Designing a minibinder against peptide deformylase

How can a small helical protein satisfy a site that mixes nonpolar side chains, exposed backbone groups and acidic residues? Each asks for different chemistry: close packing, well-aimed hydrogen bonds or a compatible charge. Here the site belongs to peptide deformylase from Chloroflexota, and the binder has 70 residues. All structures and binding effects below come from predicted complexes and the scoring of their interfaces, not from experiment.

Target sequence: MAVLPMHYIPDPLLREKAKKVRNLKDPALRQLADDLIESMVYYSGVGLAANQVGVPRRVCVLQLPDDEEPIVLVNLEITRREGEREVTEGCLSLPGWQARILRAEKVWARAIGLDGKPIRYKGVTELLAQALEHEANHLDGVLFLDFVRSKEDLYEVTAGTEEDGEGEDATDGAREPVGAGAAREL

Starting binder: DERQRLFLALQRARGEVLKAGKRSKTFREAIIERAADILANEGNPDPELAKKLLSMSKKELNDIRSGLRY

Modelled complex:
């Protein structure tokens, strides 16, 4: 398992439509799912789409705040939306920001599990409905910022005084900063 | 602001509990208790805000937690 590098808004990779998974028995699918879960936990997210880590496949993972176990959703598709409610929403690809946006009150969705069995969501609500719409948007190259209605509805969440390393943006390219040069001088 | 402090404490507590492994409490209970401890004892301590968190309903918690990173 590895932590994959995050892609941040406005990286154009976030606008690419993810490709459907055709071979659900491909060992690379399970490896990707494991890496997505590891990455979601590392970045303290409750959802992560493969697009956000530079892999344009229709795979995402969720772990809502009260869920002890993550779930993997392959080929996630929203099939119906009903109603409208205002939510506050954040995204791992825009750390330190939140937006007030409109989401559906109820969501119907389908996906496939890693075991190849169908997963169906039938009129789900609250945090799960919000999460499903958010991840399905990512897989289609749609960002939560696209739903911001005015400047006042997008705002920064003030970090505390303590530093936590995942607040820094990762450098694009390979998995590591080269690191060695800076430490040597002191 | 109070809402941001509650949000940040819950976000941090969840991340810590996920990384910690074995525990005697449910996942939800561990997160809420750790968040309350953060609010009461760290940074700019606010024990009254910690008490408020511990008394919040599920709906109140979800209104704050909707701002998490999806």
């Amino acid at each position: 398992m590895a932590v994959l590098p995050m892609h941040y808004i406005p990286d154009p990779l976030l606008r690419e439509k993810a490709k459907k998974v055709r071979n659900l028995k491909d060992p690379a699918l399970r490896q990707l799912a494991d890496d997505l879960i590891e990455s979601m936990v590392y970045y303290s997210g409750v959802g992560l789409a493969a697009n956000q880590v530079g892999v344009p496949r229709r795979v995402c993972v969720l772990q809502l705040p009260d869920d002890e176990e993550p779930i993997v959703l392959v080929n996630l598709e929203i099939t119906r939306r009903e109603g409208e409610r205002e939510v506050t929403e954040g995204c791992l690809s825009l750390p330190g920001w939140q937006a007030r946006i409109l989401r559906a009150e109820k969501v119907w969705a389908r996906a496939i599990g890693l075991d190849g069995k169908p997963i169906r969501y039938k009129g789900v609500t609250e945090l799960l409905a919000q999460a499903l719409e958010h991840e399905a948007n990512h897989l289609d190259g749609v960002l939560f910022l696209d739903f911001v209605r005015s400047k006042e509805d997008l705002y920064e969440v003030t970090a505390g005084t303590e530093e936590d390393g995942e607040g820094e943006d990762a450098t694009d390219g390979a998995r590591e900063p080269v690191g060695a040069g800076a430490a040597r001088e002191l | 602001d109070e809402r941001q402090r509650l949000f940040l404490a819950l976000q941090r507590a969840r991340g810590e509990v996920l990384k910690a492994g074995k525990r005697s409490k449910t996942f939800r209970e561990a997160i809420i208790e750790r968040a309350a401890d953060i609010l009461a004892n760290e940074g700019n301590p606010d024990p009254e805000l910690a008490k408020k968190l511990l008394s919040m309903s599920k709906k109140e918690l979800n209104d704050i937690r909707s701002g998490l990173r999806y």

The binder meets the target mainly through its first helix and its C-terminal end, with further contacts from helix 2 and the loop before it. Each variant is made from the current lead and compared with it, beginning with the starting design.

1. Problem: The binder's R12, in helix 1, has no lasting contact with the target. What happens when R12->L replaces its charge with a nonpolar side chain? Solution: The variant comes out far behind in the prediction. L12 finds no regular partner either, but the contacts around it change. The binder's Q4 and F7 leave the target's V157, and its R14 loses a hydrogen bond to the target's G45, while the terminal Y70 gains backbone bonds. The effect is probably indirect, perhaps through the placement of helix 1.

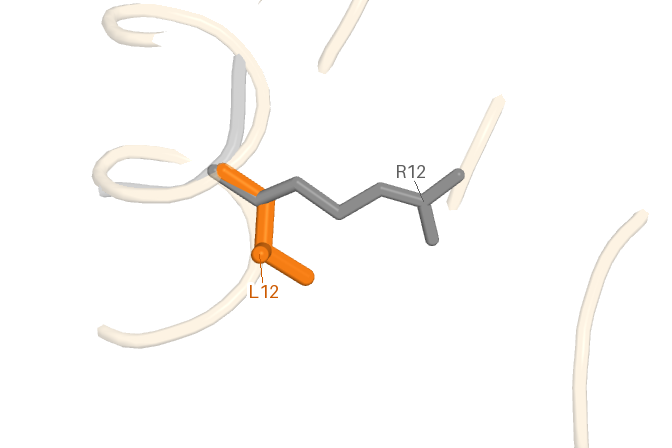
R12->L, with the old binder laid onto the new pose and no target residue near enough to draw; close-ups show the old side chain in gray, the new one in orange and target residues in blue. The close-ups each come from a single predicted structure, whose polar contacts are dashed; the text counts only contacts that most of the models share.

2. Problem: The binder's G67, in helix 4, hydrogen-bonds through its backbone to the target's T88 backbone and to Q98. What does adding a methyl group with G67->A do? Solution: The predicted effect is strongly negative. The complex cannot be modelled reliably, so there are no new contacts to interpret. Glycine permits close approaches and backbone angles that other residues find difficult, and either property may matter here.

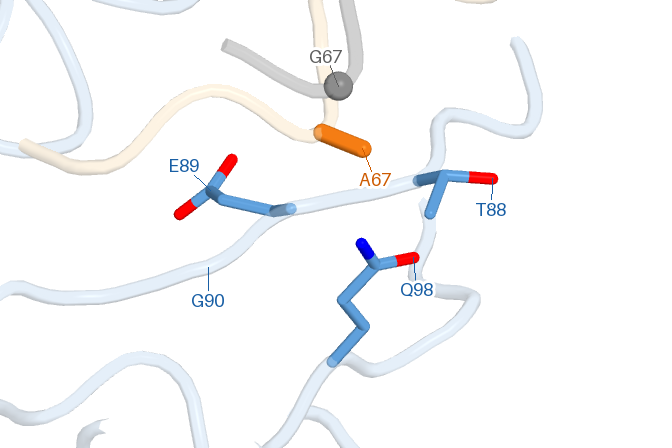
G67->A beside the target's T88, E89, G90 and Q98.

3. Problem: The binder's last residue, Y70, lies against the target's V46, Q130, A131 and H134 and makes a backbone hydrogen bond with G90. How does Y70->D fare? Solution: Computed binding goes down sharply. D70 touches the target's G47, H134 and E135 and forms backbone bonds with Q52 and L92, but it no longer covers V46, Q130 or A131. Its carboxylate also sits close to that of E135. Lost packing and charge repulsion probably both contribute.

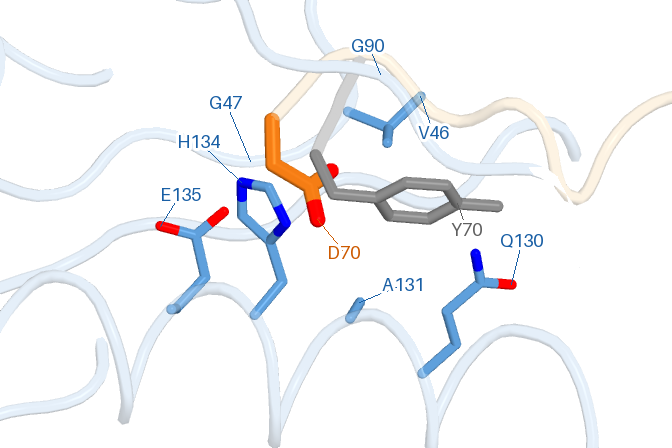
Y70->D among the target's V46, G47, Q130, A131, H134 and E135.

4. Problem: In helix 1, the binder's F7 rests on the target's V157. What follows from F7->V, which stays nonpolar but is smaller? Solution: This variant is far inferior by the score. V7 makes no persistent contact, and the binder's D63 now lies near the like-charged E126 of the target. Valine may be too short to fill the space, and its branching next to the backbone is a poor match for a helix.

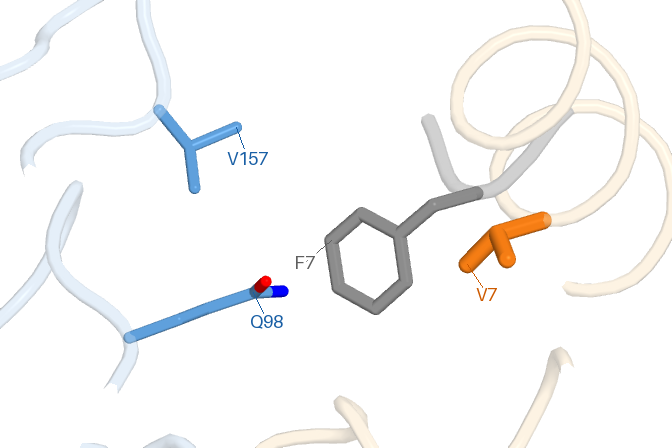
F7->V near the target's Q98 and V157.

5. Problem: The binder's R69, in the terminal loop, makes a backbone hydrogen bond with the target's V46 and leans on C91, L92 and P95. What is the effect of R69->L? Solution: The modelled interaction gets stronger, and this variant becomes the current lead. L69 keeps the V46 bond and sits against G90, C91 and L92. The binder's L68 and Y70 give up their backbone bonds with the target's G90, and Y70 forms one with L92. Arginine had no salt bridge here, so leucine plausibly supplies the nonpolar contact without bringing along an unpaired charge.

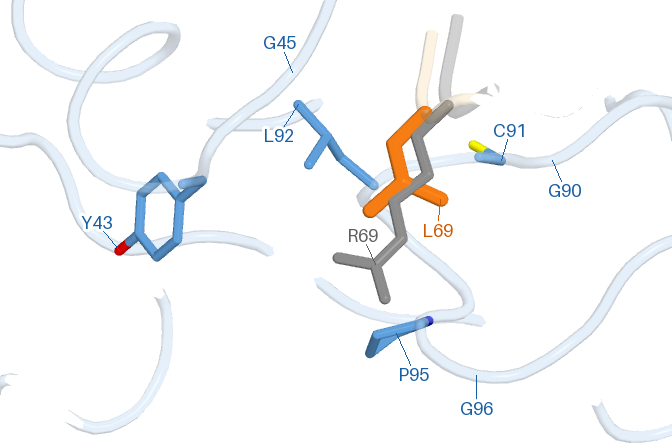
R69->L with the target's G90, C91, L92 and P95.

6. Problem: In the current lead, the binder's L8 in helix 1 contacts the target's V157, T158 and A159. What does the polar mutation L8->Q do? Solution: Computed binding goes down. Q8 only grazes A159, and the binder's Q4 and F7 also lose hold of V157. Leucine seems to support a small nonpolar cluster that an amide does not maintain.

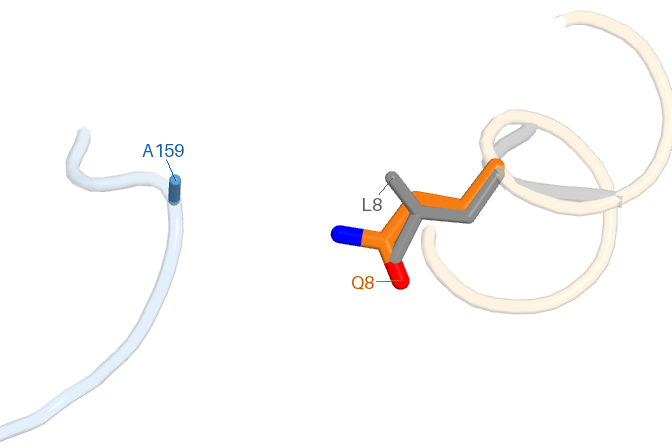
L8->Q near the target's A159, with the old binder laid onto the new pose.

7. Problem: The binder's F7 still touches the target's V157 in the current lead. How does F7->L compare? Solution: The prediction is essentially unchanged, and the current lead stays. L7 just brushes the target's Q98, the binder's L8 slips off V157, and its R65 gains contact with the target's L127. Since both leucine and valine at position 7 lose V157, that loss alone does not explain their different results. Leucine's greater length and better fit to a helix may, although the two were tested in different leads.

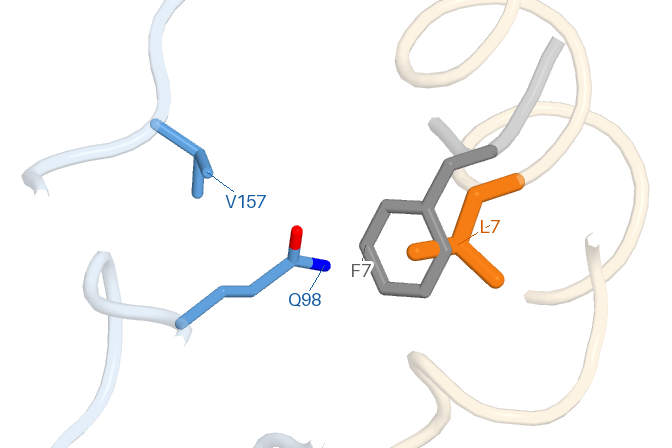
F7->L near the target's Q98 and V157.

8. Problem: The binder's L69 lies along the target's G90, C91 and L92 and bonds to the V46 backbone. What comes of introducing a ring with L69->F? Solution: The variant comes out behind in the prediction. F69 has the same partners, and the binder's L68 and Y70 regain their backbone bonds with G90, so the contacts offer no clear explanation. With arginine also trailing leucine, this spot may prefer a compact aliphatic side chain.

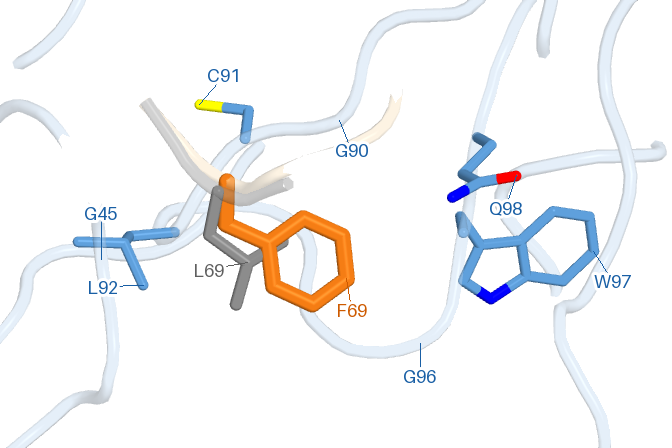
L69->F with the target's G90, C91, L92 and W97.

9. Problem: The binder's E16, in helix 1, makes no consistent contact with the target. What happens when E16->K reverses its charge? Solution: The variant is much inferior by the score, and the prediction yields no trustworthy arrangement of the complex. Contacts cannot account for this. The glutamate may help stabilize the binder's own structure among its many basic residues, but that is conjecture.

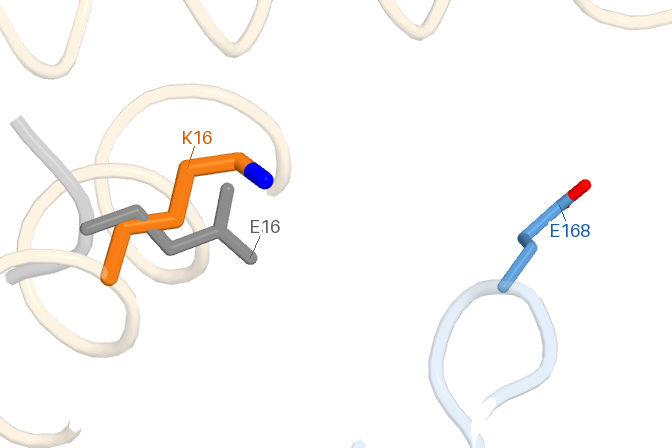
E16->K with the target's E168.

10. Problem: The binder's L68, in the terminal loop, touches the target's V46 and P65. How does L68->F affect the complex? Solution: The predicted effect is positive, and the mutation joins R69->L in the current lead. F68 has the same two partners, so no new contact explains the gain. A broad, flat ring probably covers the valine and proline more fully. The same substitution thus has opposite predicted effects at neighboring positions 68 and 69.

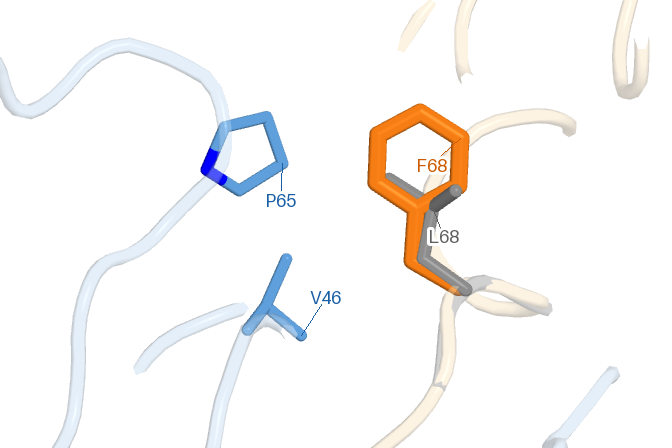
L68->F beside the target's V46 and P65.

11. Problem: The binder's Y70 now contacts the target's V46, E89, Q130, A131 and H134, with a hydrogen bond to Q130 and backbone bonds to L92 and H134. What does Y70->T, a smaller residue that also has a hydroxyl, do? Solution: The modelled interaction gets weaker. T70 touches V46, G47 and H134 and adds hydrogen bonds to Q52 and H134, but it does not reach E89, Q130 or A131. The binder's G67 also loses its bond to the target's Q98. As with aspartate, new polar contacts apparently cannot replace the surface that the ring fills.

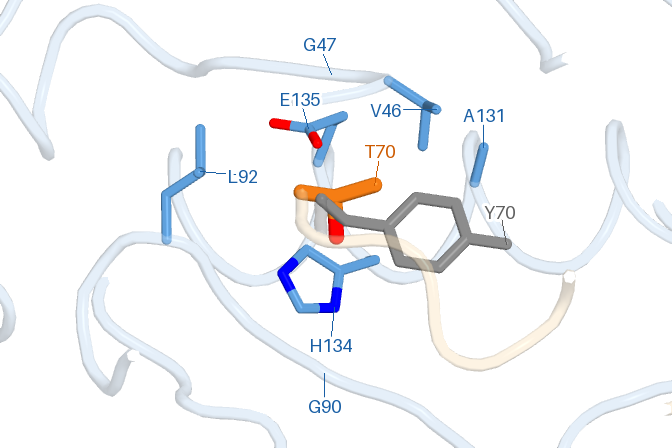
Y70->T among the target's V46, G47, L92, A131 and H134.

12. Problem: The binder's R14, in helix 1, hydrogen-bonds to the backbone of the target's G45 and Q63 and lies against V46 and P65. What is the result of R14->Y? Solution: Computed binding goes up, and the mutation is carried into the current lead. Y14 keeps both hydrogen bonds and spreads across S44, G45, V46 and P65. The binder's K19 also engages the target's Y42 and S44, although its F27 leaves D66 and D67. Tyrosine likely suits this spot because it can still donate a hydrogen bond while offering a wider packing surface.

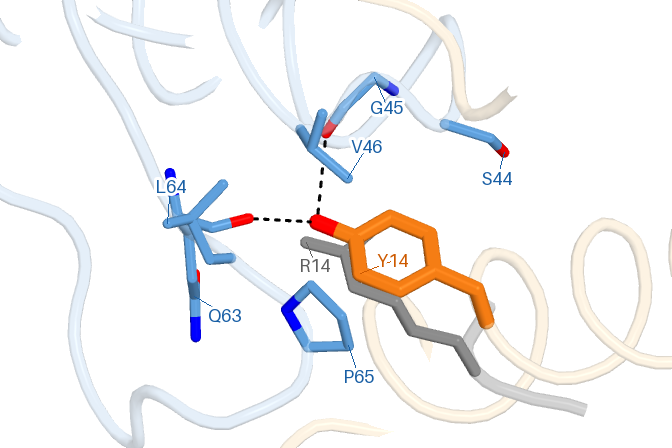
R14->Y with the target's S44, G45, V46, Q63 and P65.

13. Problem: The binder's Y14 both covers the target's S44, G45, V46 and P65 and bonds to the G45 and Q63 backbone. How does Y14->E fare? Solution: The predicted effect is negative by a wide margin. E14 makes only glancing contact with S44, G45, V46 and Q63, and the salt bridge from the binder's R65 to the target's D66 disappears. Unlike arginine and tyrosine, charged glutamate cannot donate a hydrogen bond to a backbone carbonyl. This and its smaller surface probably explain the drop.

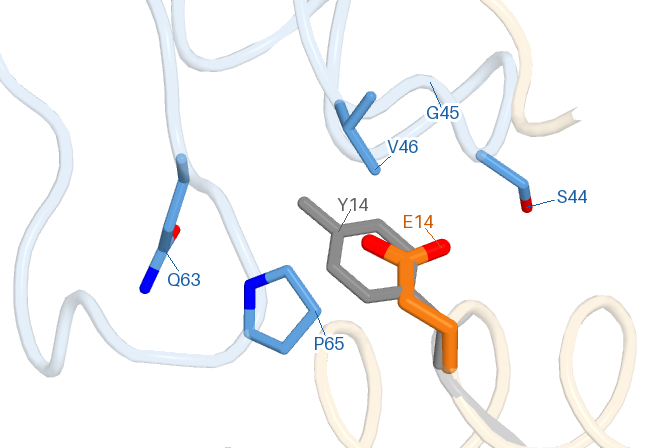
Y14->E with the target's S44, G45, V46, Q63 and P65.

14. Problem: In helix 4, the binder's N62 rests against the target's L127. What does shortening it with N62->S do? Solution: The variant is inferior by the score. S62 hydrogen-bonds to the target's E126 but no longer touches L127, and the binder's K58 loses its salt bridge with the target's D66. The new bond, which probably competes with water, seems not to repay those losses.

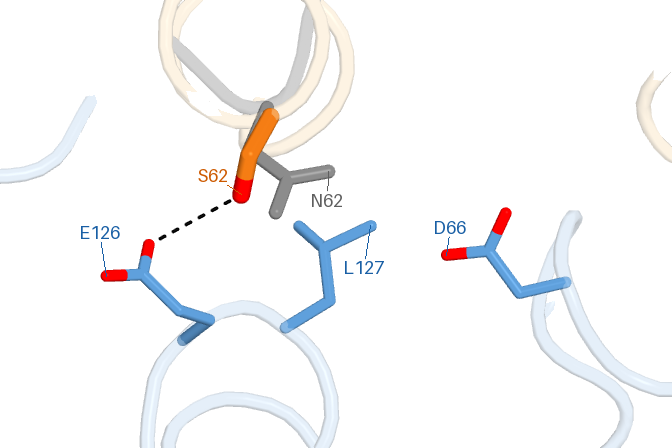
N62->S with the target's D66, E126 and L127.

15. Problem: The binder's G67 still makes its backbone hydrogen bonds to the target's T88 and Q98. What follows from G67->H, which adds a polar ring? Solution: The modelled interaction gets much weaker. H67 touches T88 and Q98 and hydrogen-bonds to T88, but both of glycine's backbone bonds are gone. Farther away, the binder's F7 and L8 come off the target's V157. Together with the alanine result, this suggests that a side chain here interferes with the close backbone fit.

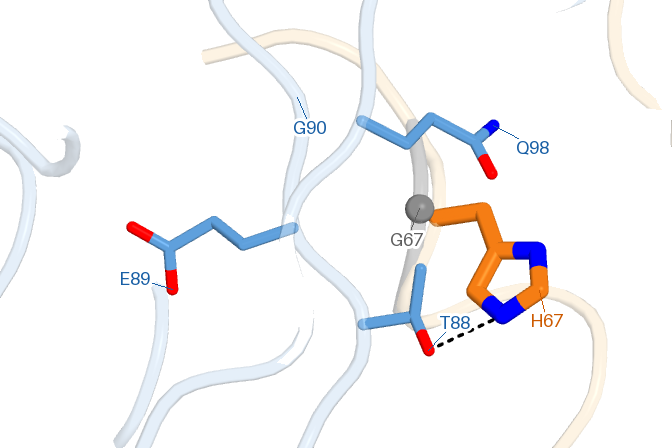
G67->H beside the target's T88, E89, G90 and Q98.

The best design overall is variant 12, which carries R14->Y + L68->F + R69->L. It comes out far ahead of the starting design in the prediction, and its interface is modelled with confidence.

Final binder: DERQRLFLALQRAYGEVLKAGKRSKTFREAIIERAADILANEGNPDPELAKKLLSMSKKELNDIRSGFLY

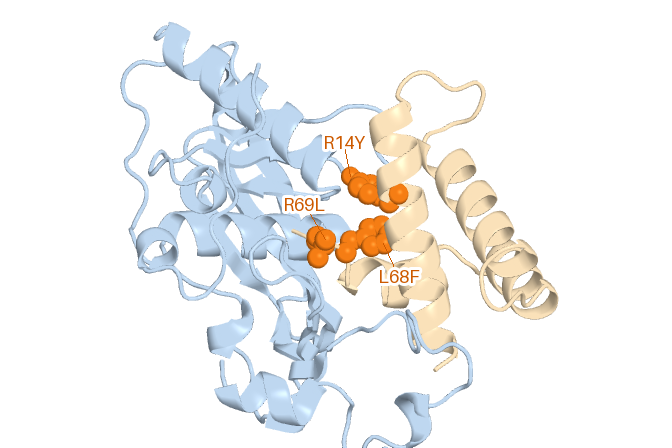
The whole final complex, with the target in pale blue, the binder in pale orange and the side chains that differ from the start as orange spheres.

What does this target want from a binder? The predictions favor a C-terminal segment that pairs with the target's backbone at V46, T88 and L92 and presents side chains of particular sizes. That means glycine at binder position 67, an aromatic ring at 68 over the target's V46 and P65, and a compact leucine at 69 against G90, C91 and L92. At 70, they favor a tyrosine long enough to reach Q130 and A131.

In helix 1, the predictions favor tyrosine at 14, where it combines packing with hydrogen bonds to the target's G45 and Q63 backbone. They also favor a nonpolar leucine at 8 facing V157, and phenylalanine or leucine at 7. In helix 4, asparagine at 62, touching the target's L127, is preferred to serine. Around the edge, the binder's R23, R28, K58, K59 and R65 form modelled salt bridges with the target's D66, E68 and E126, though none of these binder residues was mutated.

The predictions argue against acidic residues at binder positions 14 and 70, a side chain at 67, phenylalanine at 69, valine at 7, and trading packing for a new hydrogen bond. They also counsel care with residues such as R12 and E16, where a mutation can greatly weaken computed binding even though the original side chain has no regular partner on the target.